# Fitting a nanobody to a polar and aromatic helical surface

The site on this target, the SH3 domain-binding glutamic acid-rich-like protein of teleost fish, posed a problem of mixed chemistry. Its helices displayed glutamates and glutamines beside aromatic and aliphatic side chains. Covering nonpolar surface is generally favorable, but polar groups covered along with it lose their water and need new partners.

Target sequence: MSVVVYFSSAGGSREVKQQQNEIFQFLDAKKIIYRTLDITQSPDLKDEMRKKVGNPSAIPPQVFNGDKYCGDYQAFFNAVEDGKPEKFFKL

Starting nanobody: QVQLVESGGALVQPGGSLRLSCAASGFTVSTSFMRWYRQAPGKEREWVAYIGPYSLFTSYEDSVKGRFTISRDDARNTVYLQMNSLKPEDTAVYYCAKLTVRSGRYEVASWGQGTQVTVSS

None of these binders was made or assayed, so every structure and outcome is a computed prediction. Numbering is sequential along each chain and follows no antibody scheme. Each mutant was built on the incumbent, the best binder up to that point.

## CDR2 and CDR3 against the helices

F57K replaced a CDR2 phenylalanine that rested on target Glu22 and Gln25. Relative to the starting design, it made the nanobody a poorer predicted binder and was dropped. No reliable bound arrangement emerged. Lysine might seem a natural partner for glutamate, but the ring's broad surface was probably worth more.

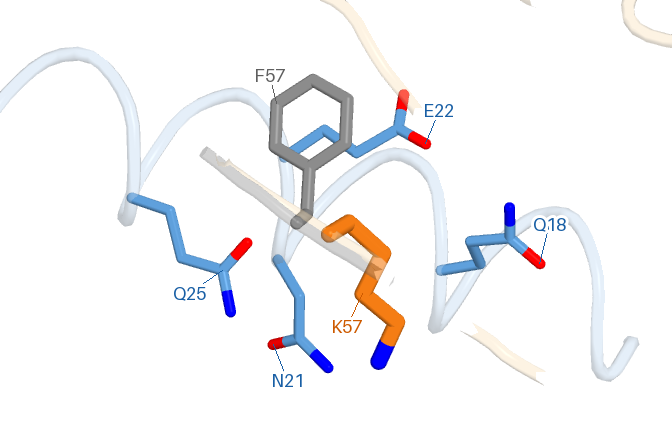
F57K is shown with the old side chain in gray, the new one in orange, and target Gln18, Asn21, Glu22 and Gln25 in blue. Here and below, any dashes link polar atoms that lie close in one sampled model; only those that persist from model to model count as bonds in the text.

V101F enlarged a CDR3 valine that lay against target Tyr73, Gln74 and Phe77, with a backbone hydrogen bond to Gln74. Upon this substitution, the complex was predicted to form more readily, and the mutant became the incumbent. Phenylalanine kept those contacts and reached target Gln19. Fuller packing probably outweighed losses elsewhere, including the hydrogen bond from binder Tyr106 to target Glu22.

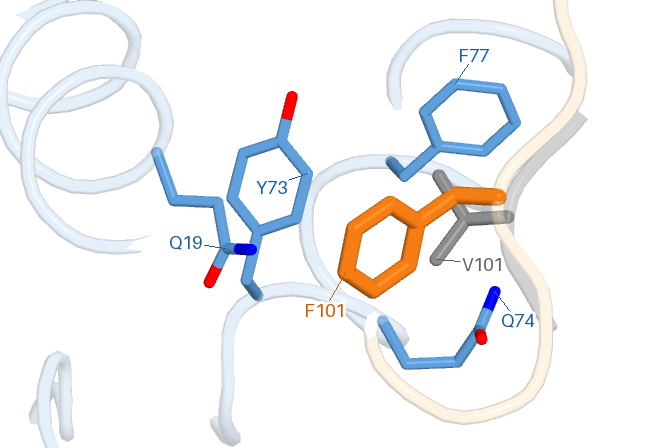
V101F is shown with target Gln19, Tyr73, Gln74 and Phe77.

L56I moved the branch point of a CDR2 side chain touching target Gln25, Phe26 and Ala29. The modelled grip was about as tight as before, so leucine stayed. Isoleucine met the same residues, suggesting a similar fit, although binder Tyr50 lost its hydrogen bond to target Gln18.

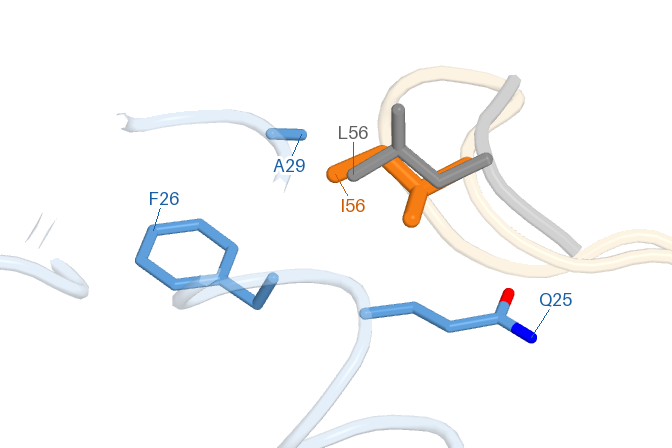
L56I is shown with target Gln25, Phe26 and Ala29.

T100R placed a positive charge in CDR3, where threonine grazed target Phe77. It was computed to be roughly affinity-neutral and was set aside. Arginine made equally marginal contact.

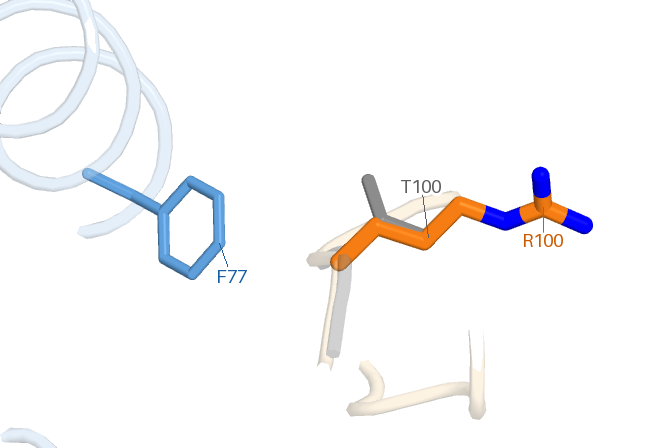
T100R is shown beside target Phe77.

## The patch around target Tyr73 and Phe77

F101H altered the binder ring that spanned target Gln19, Tyr73, Gln74 and Phe77. The mutant was expected to bind less strongly and was discarded. It could not be placed confidently on the target, perhaps because a smaller, more polar ring covered the aromatic patch poorly.

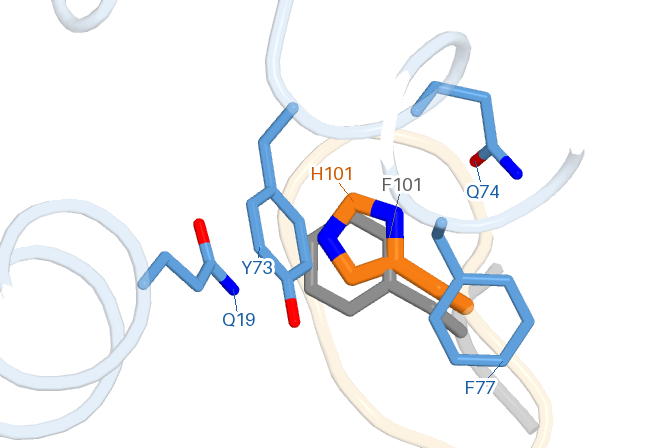
F101H is shown with target Gln19, Tyr73, Gln74 and Phe77.

R35H/F101S removed the same ring and changed a CDR1 arginine that brushed target Gln18. Given this pair, the nanobody was predicted to bind far worse, and neither substitution was kept. Its binding geometry was uncertain. Serine probably surrendered much of the nonpolar packing, though the histidine may have contributed to the loss.

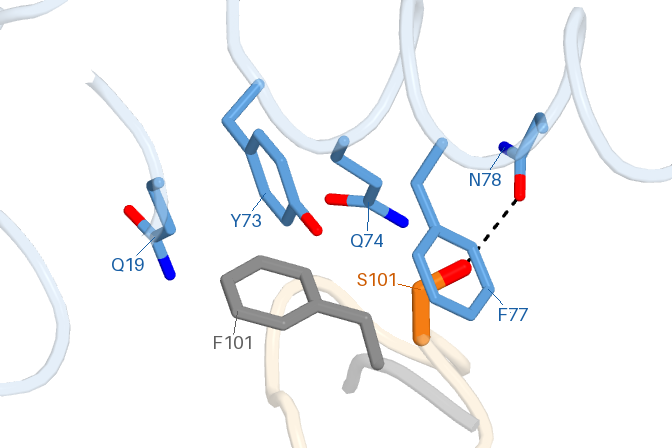
F101S is shown with target Gln19, Tyr73, Gln74, Phe77 and Asn78.

S32N/F101L paired another replacement of that ring with a change to a CDR1 serine at the edge of target Glu81. Relative to the incumbent, the pair made a poorer predicted binder and was rejected. Binder Asn32 remained peripheral, while Leu101 made the original valine's contacts and missed target Gln19. Shorter reach was a plausible cause, although leucine was not examined alone.

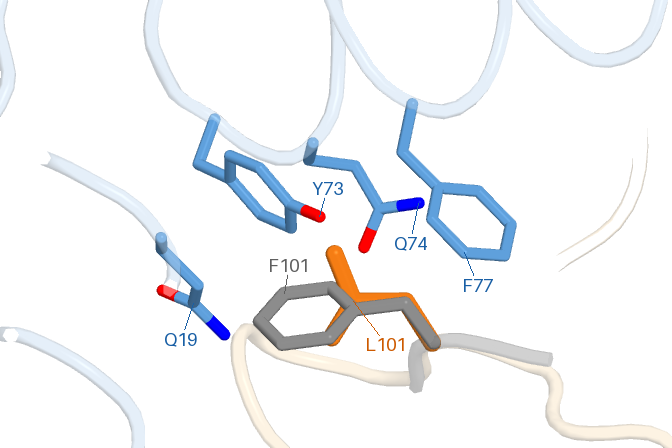
F101L is shown with target Gln19, Tyr73, Gln74 and Phe77.

F101W offered a larger ring system to the surface that binder Phe101 covered. With it, the modelled complex formed far less readily, so phenylalanine remained. No dependable pose was found, and tryptophan may simply have been too bulky for the space.

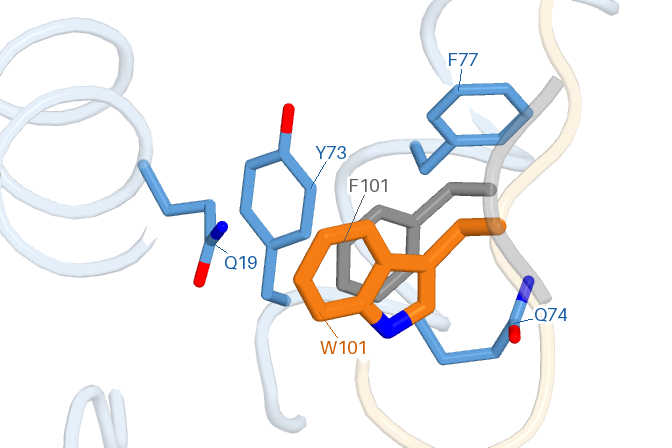
F101W is shown with target Gln19, Tyr73, Gln74 and Phe77.

## The CDR2 loop

P53A/F57Y changed a proline lying on target Val80 and the ring that, in this incumbent, met target Gln18, Asn21, Glu22 and Gln25. The predicted grip was tighter than before, and both substitutions were carried forward. Alanine scarcely reached Val80 and tyrosine let go of Gln25, but other binder residues gained: Trp47 met target Arg14, Tyr54 met Val80, and Ser59 hydrogen-bonded to Gln18. The loop may have settled differently, through either substitution or both.

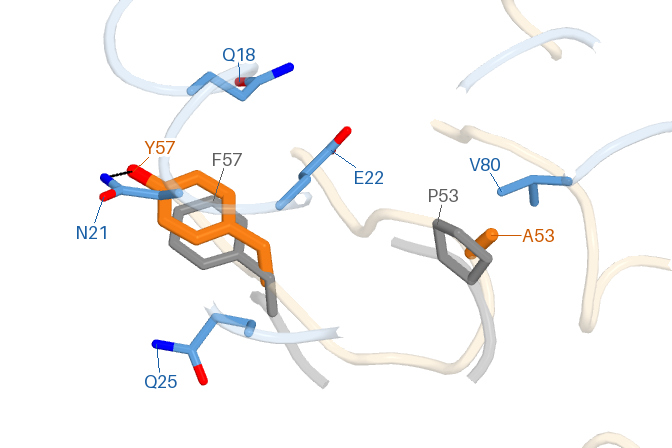
P53A/F57Y is shown with target Gln18, Asn21, Glu22, Gln25 and Val80.

S55G/L56I replaced a serine with no lasting target contact and a leucine that now touched target Gln25 and Phe26. The pair was computed to be affinity-enhancing and gave the new incumbent. Isoleucine added target Ala29, while binder Tyr106 gained a hydrogen bond to target Glu22 and contact with target Phe77. Some interactions with target Arg14 and Gln18 were lost. Since L56I alone had been neutral, glycine's backbone freedom may have helped, but the surrounding loop had also changed in the meantime.

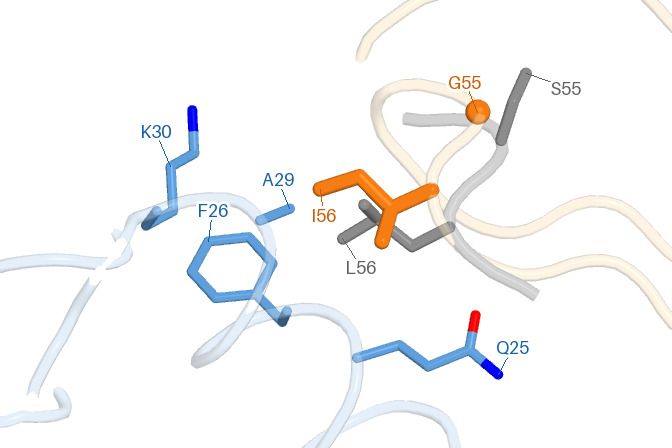
S55G/L56I is shown with target Gln25, Phe26, Ala29 and Lys30.

## The margins of the aromatic contacts

T100R was tried again, with the binder's threonine still only skimming target Phe77. This time the mutant was expected to bind more strongly, and it was adopted. Arginine also just skimmed that ring, so the contacts did not explain the gain. The same substitution had fared differently in a different background.

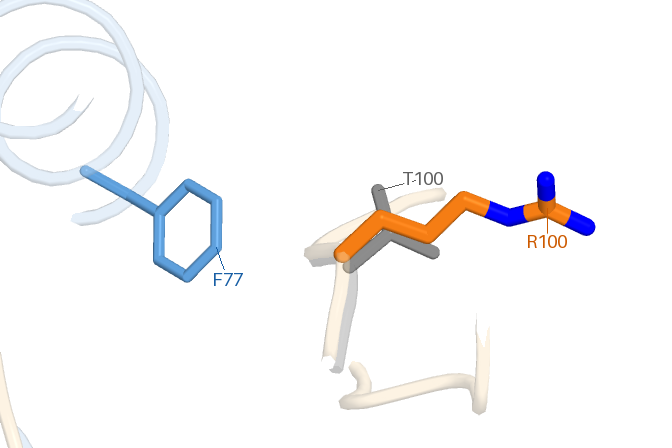
T100R is shown next to target Phe77.

F101Y added a hydroxyl to the binder ring lying across target Gln19, Tyr73, Gln74 and Phe77. Given tyrosine, the nanobody was predicted to bind about the same, and phenylalanine stayed. Tyrosine preserved the contacts and added a hydrogen bond to Gln19, which perhaps only repaid the cost of removing water from both partners.

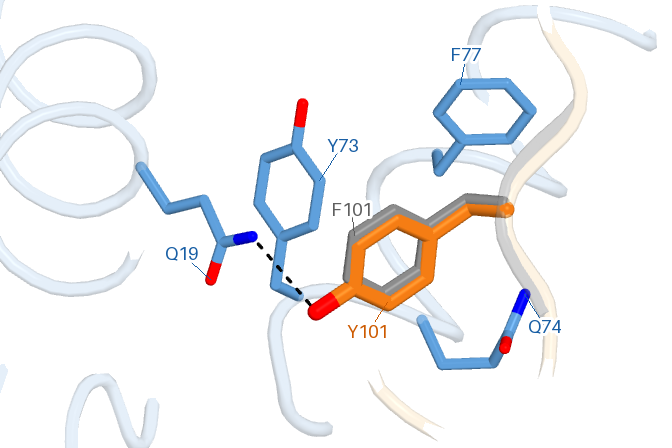
F101Y is shown with target Gln19, Tyr73, Gln74 and Phe77.

Y54F took the hydroxyl off a CDR2 ring resting against target Phe26 and Val80. Relative to the incumbent, it made a poorer binder in the prediction and was not retained. Phenylalanine kept both contacts and even added target Pro85, leaving the loss unexplained. The hydroxyl may have suited a partly solvated position.

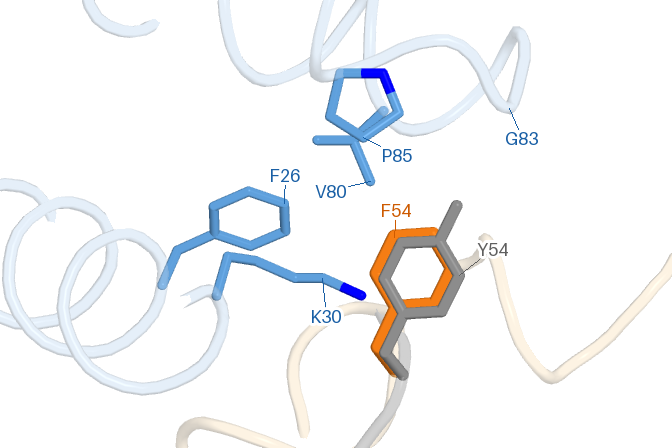
Y54F is shown with target Phe26, Lys30, Val80, Gly83 and Pro85.

R102K exchanged one positive side chain for another where CDR3 lightly touched target Gln74. Upon this substitution, the modelled complex formed about as readily, and the incumbent stood. Lysine was just as peripheral, suggesting that little depended on arginine's particular shape.

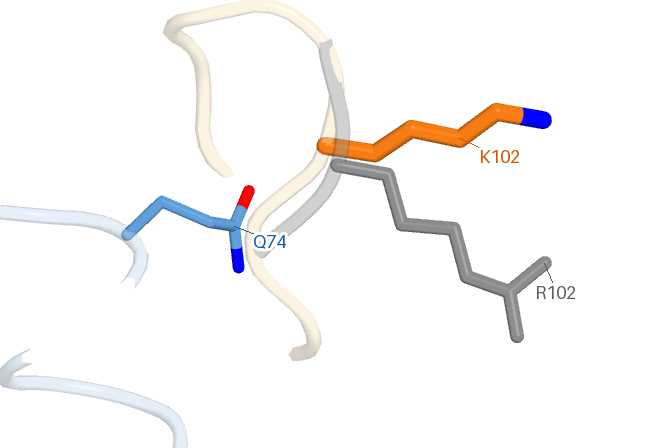
R102K is shown beside target Gln74.

## Between target Glu22 and Glu81

G52K put a long side chain on a CDR2 position that had hardly reached target Glu22. The predicted grip was far looser than before, so glycine was kept. Lysine did form a salt bridge with Glu22, but binder Tyr50 lost its hydrogen bond to that glutamate, and binder Phe33 lost contact with both it and target Val80. The added bulk probably displaced interactions worth more than the new charge pair.

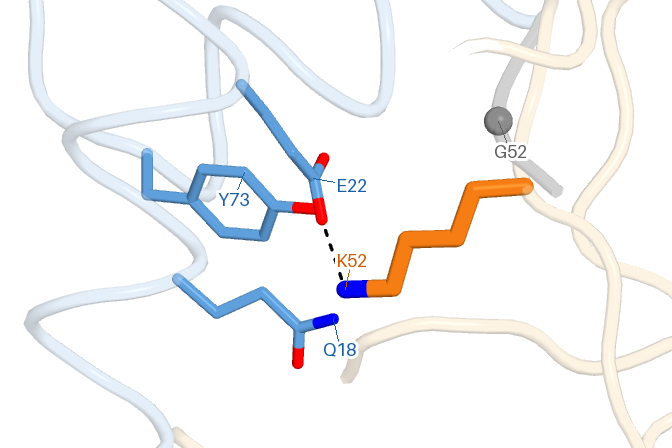
G52K is shown with target Gln18, Glu22 and Tyr73.

V29F/R102E enlarged a CDR1 valine with no persistent target contact and reversed the CDR3 charge near target Gln74. The pair was computed to enhance affinity and was carried forward. Neither new residue engaged the target more closely, but binder Thr31 gained a hydrogen bond to the backbone of target Glu81, while binder Tyr54 left target Val80. A shift in CDR1 or altered electrostatics could have been responsible, and the two substitutions could not be separated.

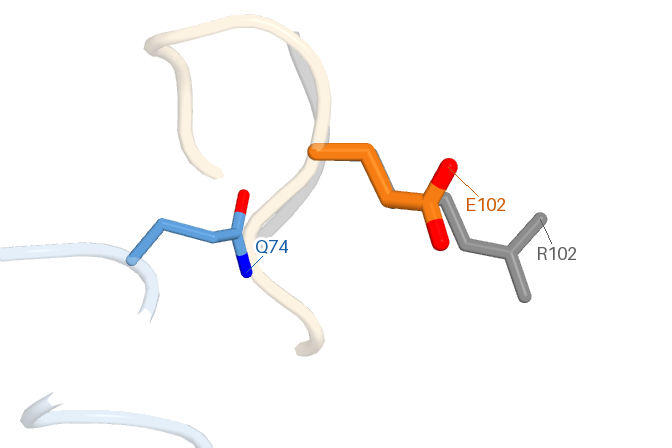
R102E is shown beside target Gln74.

F33G/L99I removed a CDR1 ring that contacted target Glu22, Phe77, Val80 and Glu81, and changed a CDR3 leucine bordering Phe77 and Glu81. The mutant was expected to bind far less strongly and was discarded. Glycine held no stable contact and isoleucine stayed marginal. Binder Tyr50 also lost its hydrogen bond to target Tyr73, and binder Tyr106 came away from Phe77. A cavity left by the ring was the likelier cause, though neither substitution was isolated.

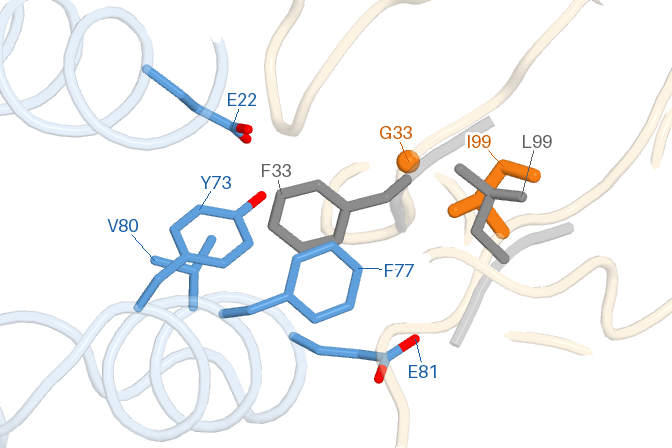
F33G/L99I is shown with target Glu22, Tyr73, Phe77, Val80 and Glu81.

## The whole interface

The best design overall carried V29F/P53A/S55G/L56I/F57Y/T100R/V101F/R102E. It was predicted to bind far better than the starting nanobody, with a confidently modelled interface.

Final sequence: QVQLVESGGALVQPGGSLRLSCAASGFTFSTSFMRWYRQAPGKEREWVAYIGAYGIYTSYEDSVKGRFTISRDDARNTVYLQMNSLKPEDTAVYYCAKLRFESGRYEVASWGQGTQVTVSS

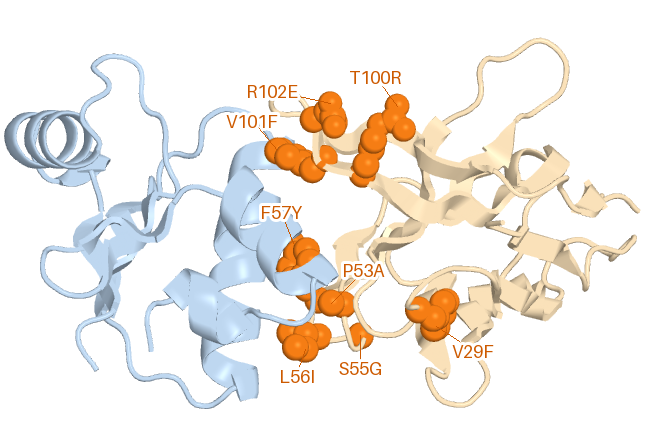
The final complex is shown with the target in pale blue, the binder in pale orange, and side chains that differ from the start as orange spheres.

The predictions favored a binder that laid aromatic rings across this target's helices. Binder position 101 did best with phenylalanine or tyrosine, spanning target Gln19 to Phe77. Binder Phe33 stretched from target Glu22 to Val80, while binder Tyr54, Ile56 and Tyr57 covered the helix bearing target Glu22 and Phe26. Polar partners accompanied this packing, although they were never varied: binder Tyr50 and Tyr106 hydrogen-bonded to target Tyr73, and binder Lys98 and Asp62 formed salt bridges with target Glu81 and Arg14, respectively.

Within the binder, the predictions argued against smaller side chains or tryptophan at 101, against losing the hydroxyl at 54, and probably against removing the ring at 33. They also disfavored lysine at 52 or 57, despite the nearby target glutamate, and preferred glycine at the first position and an aromatic ring at the second.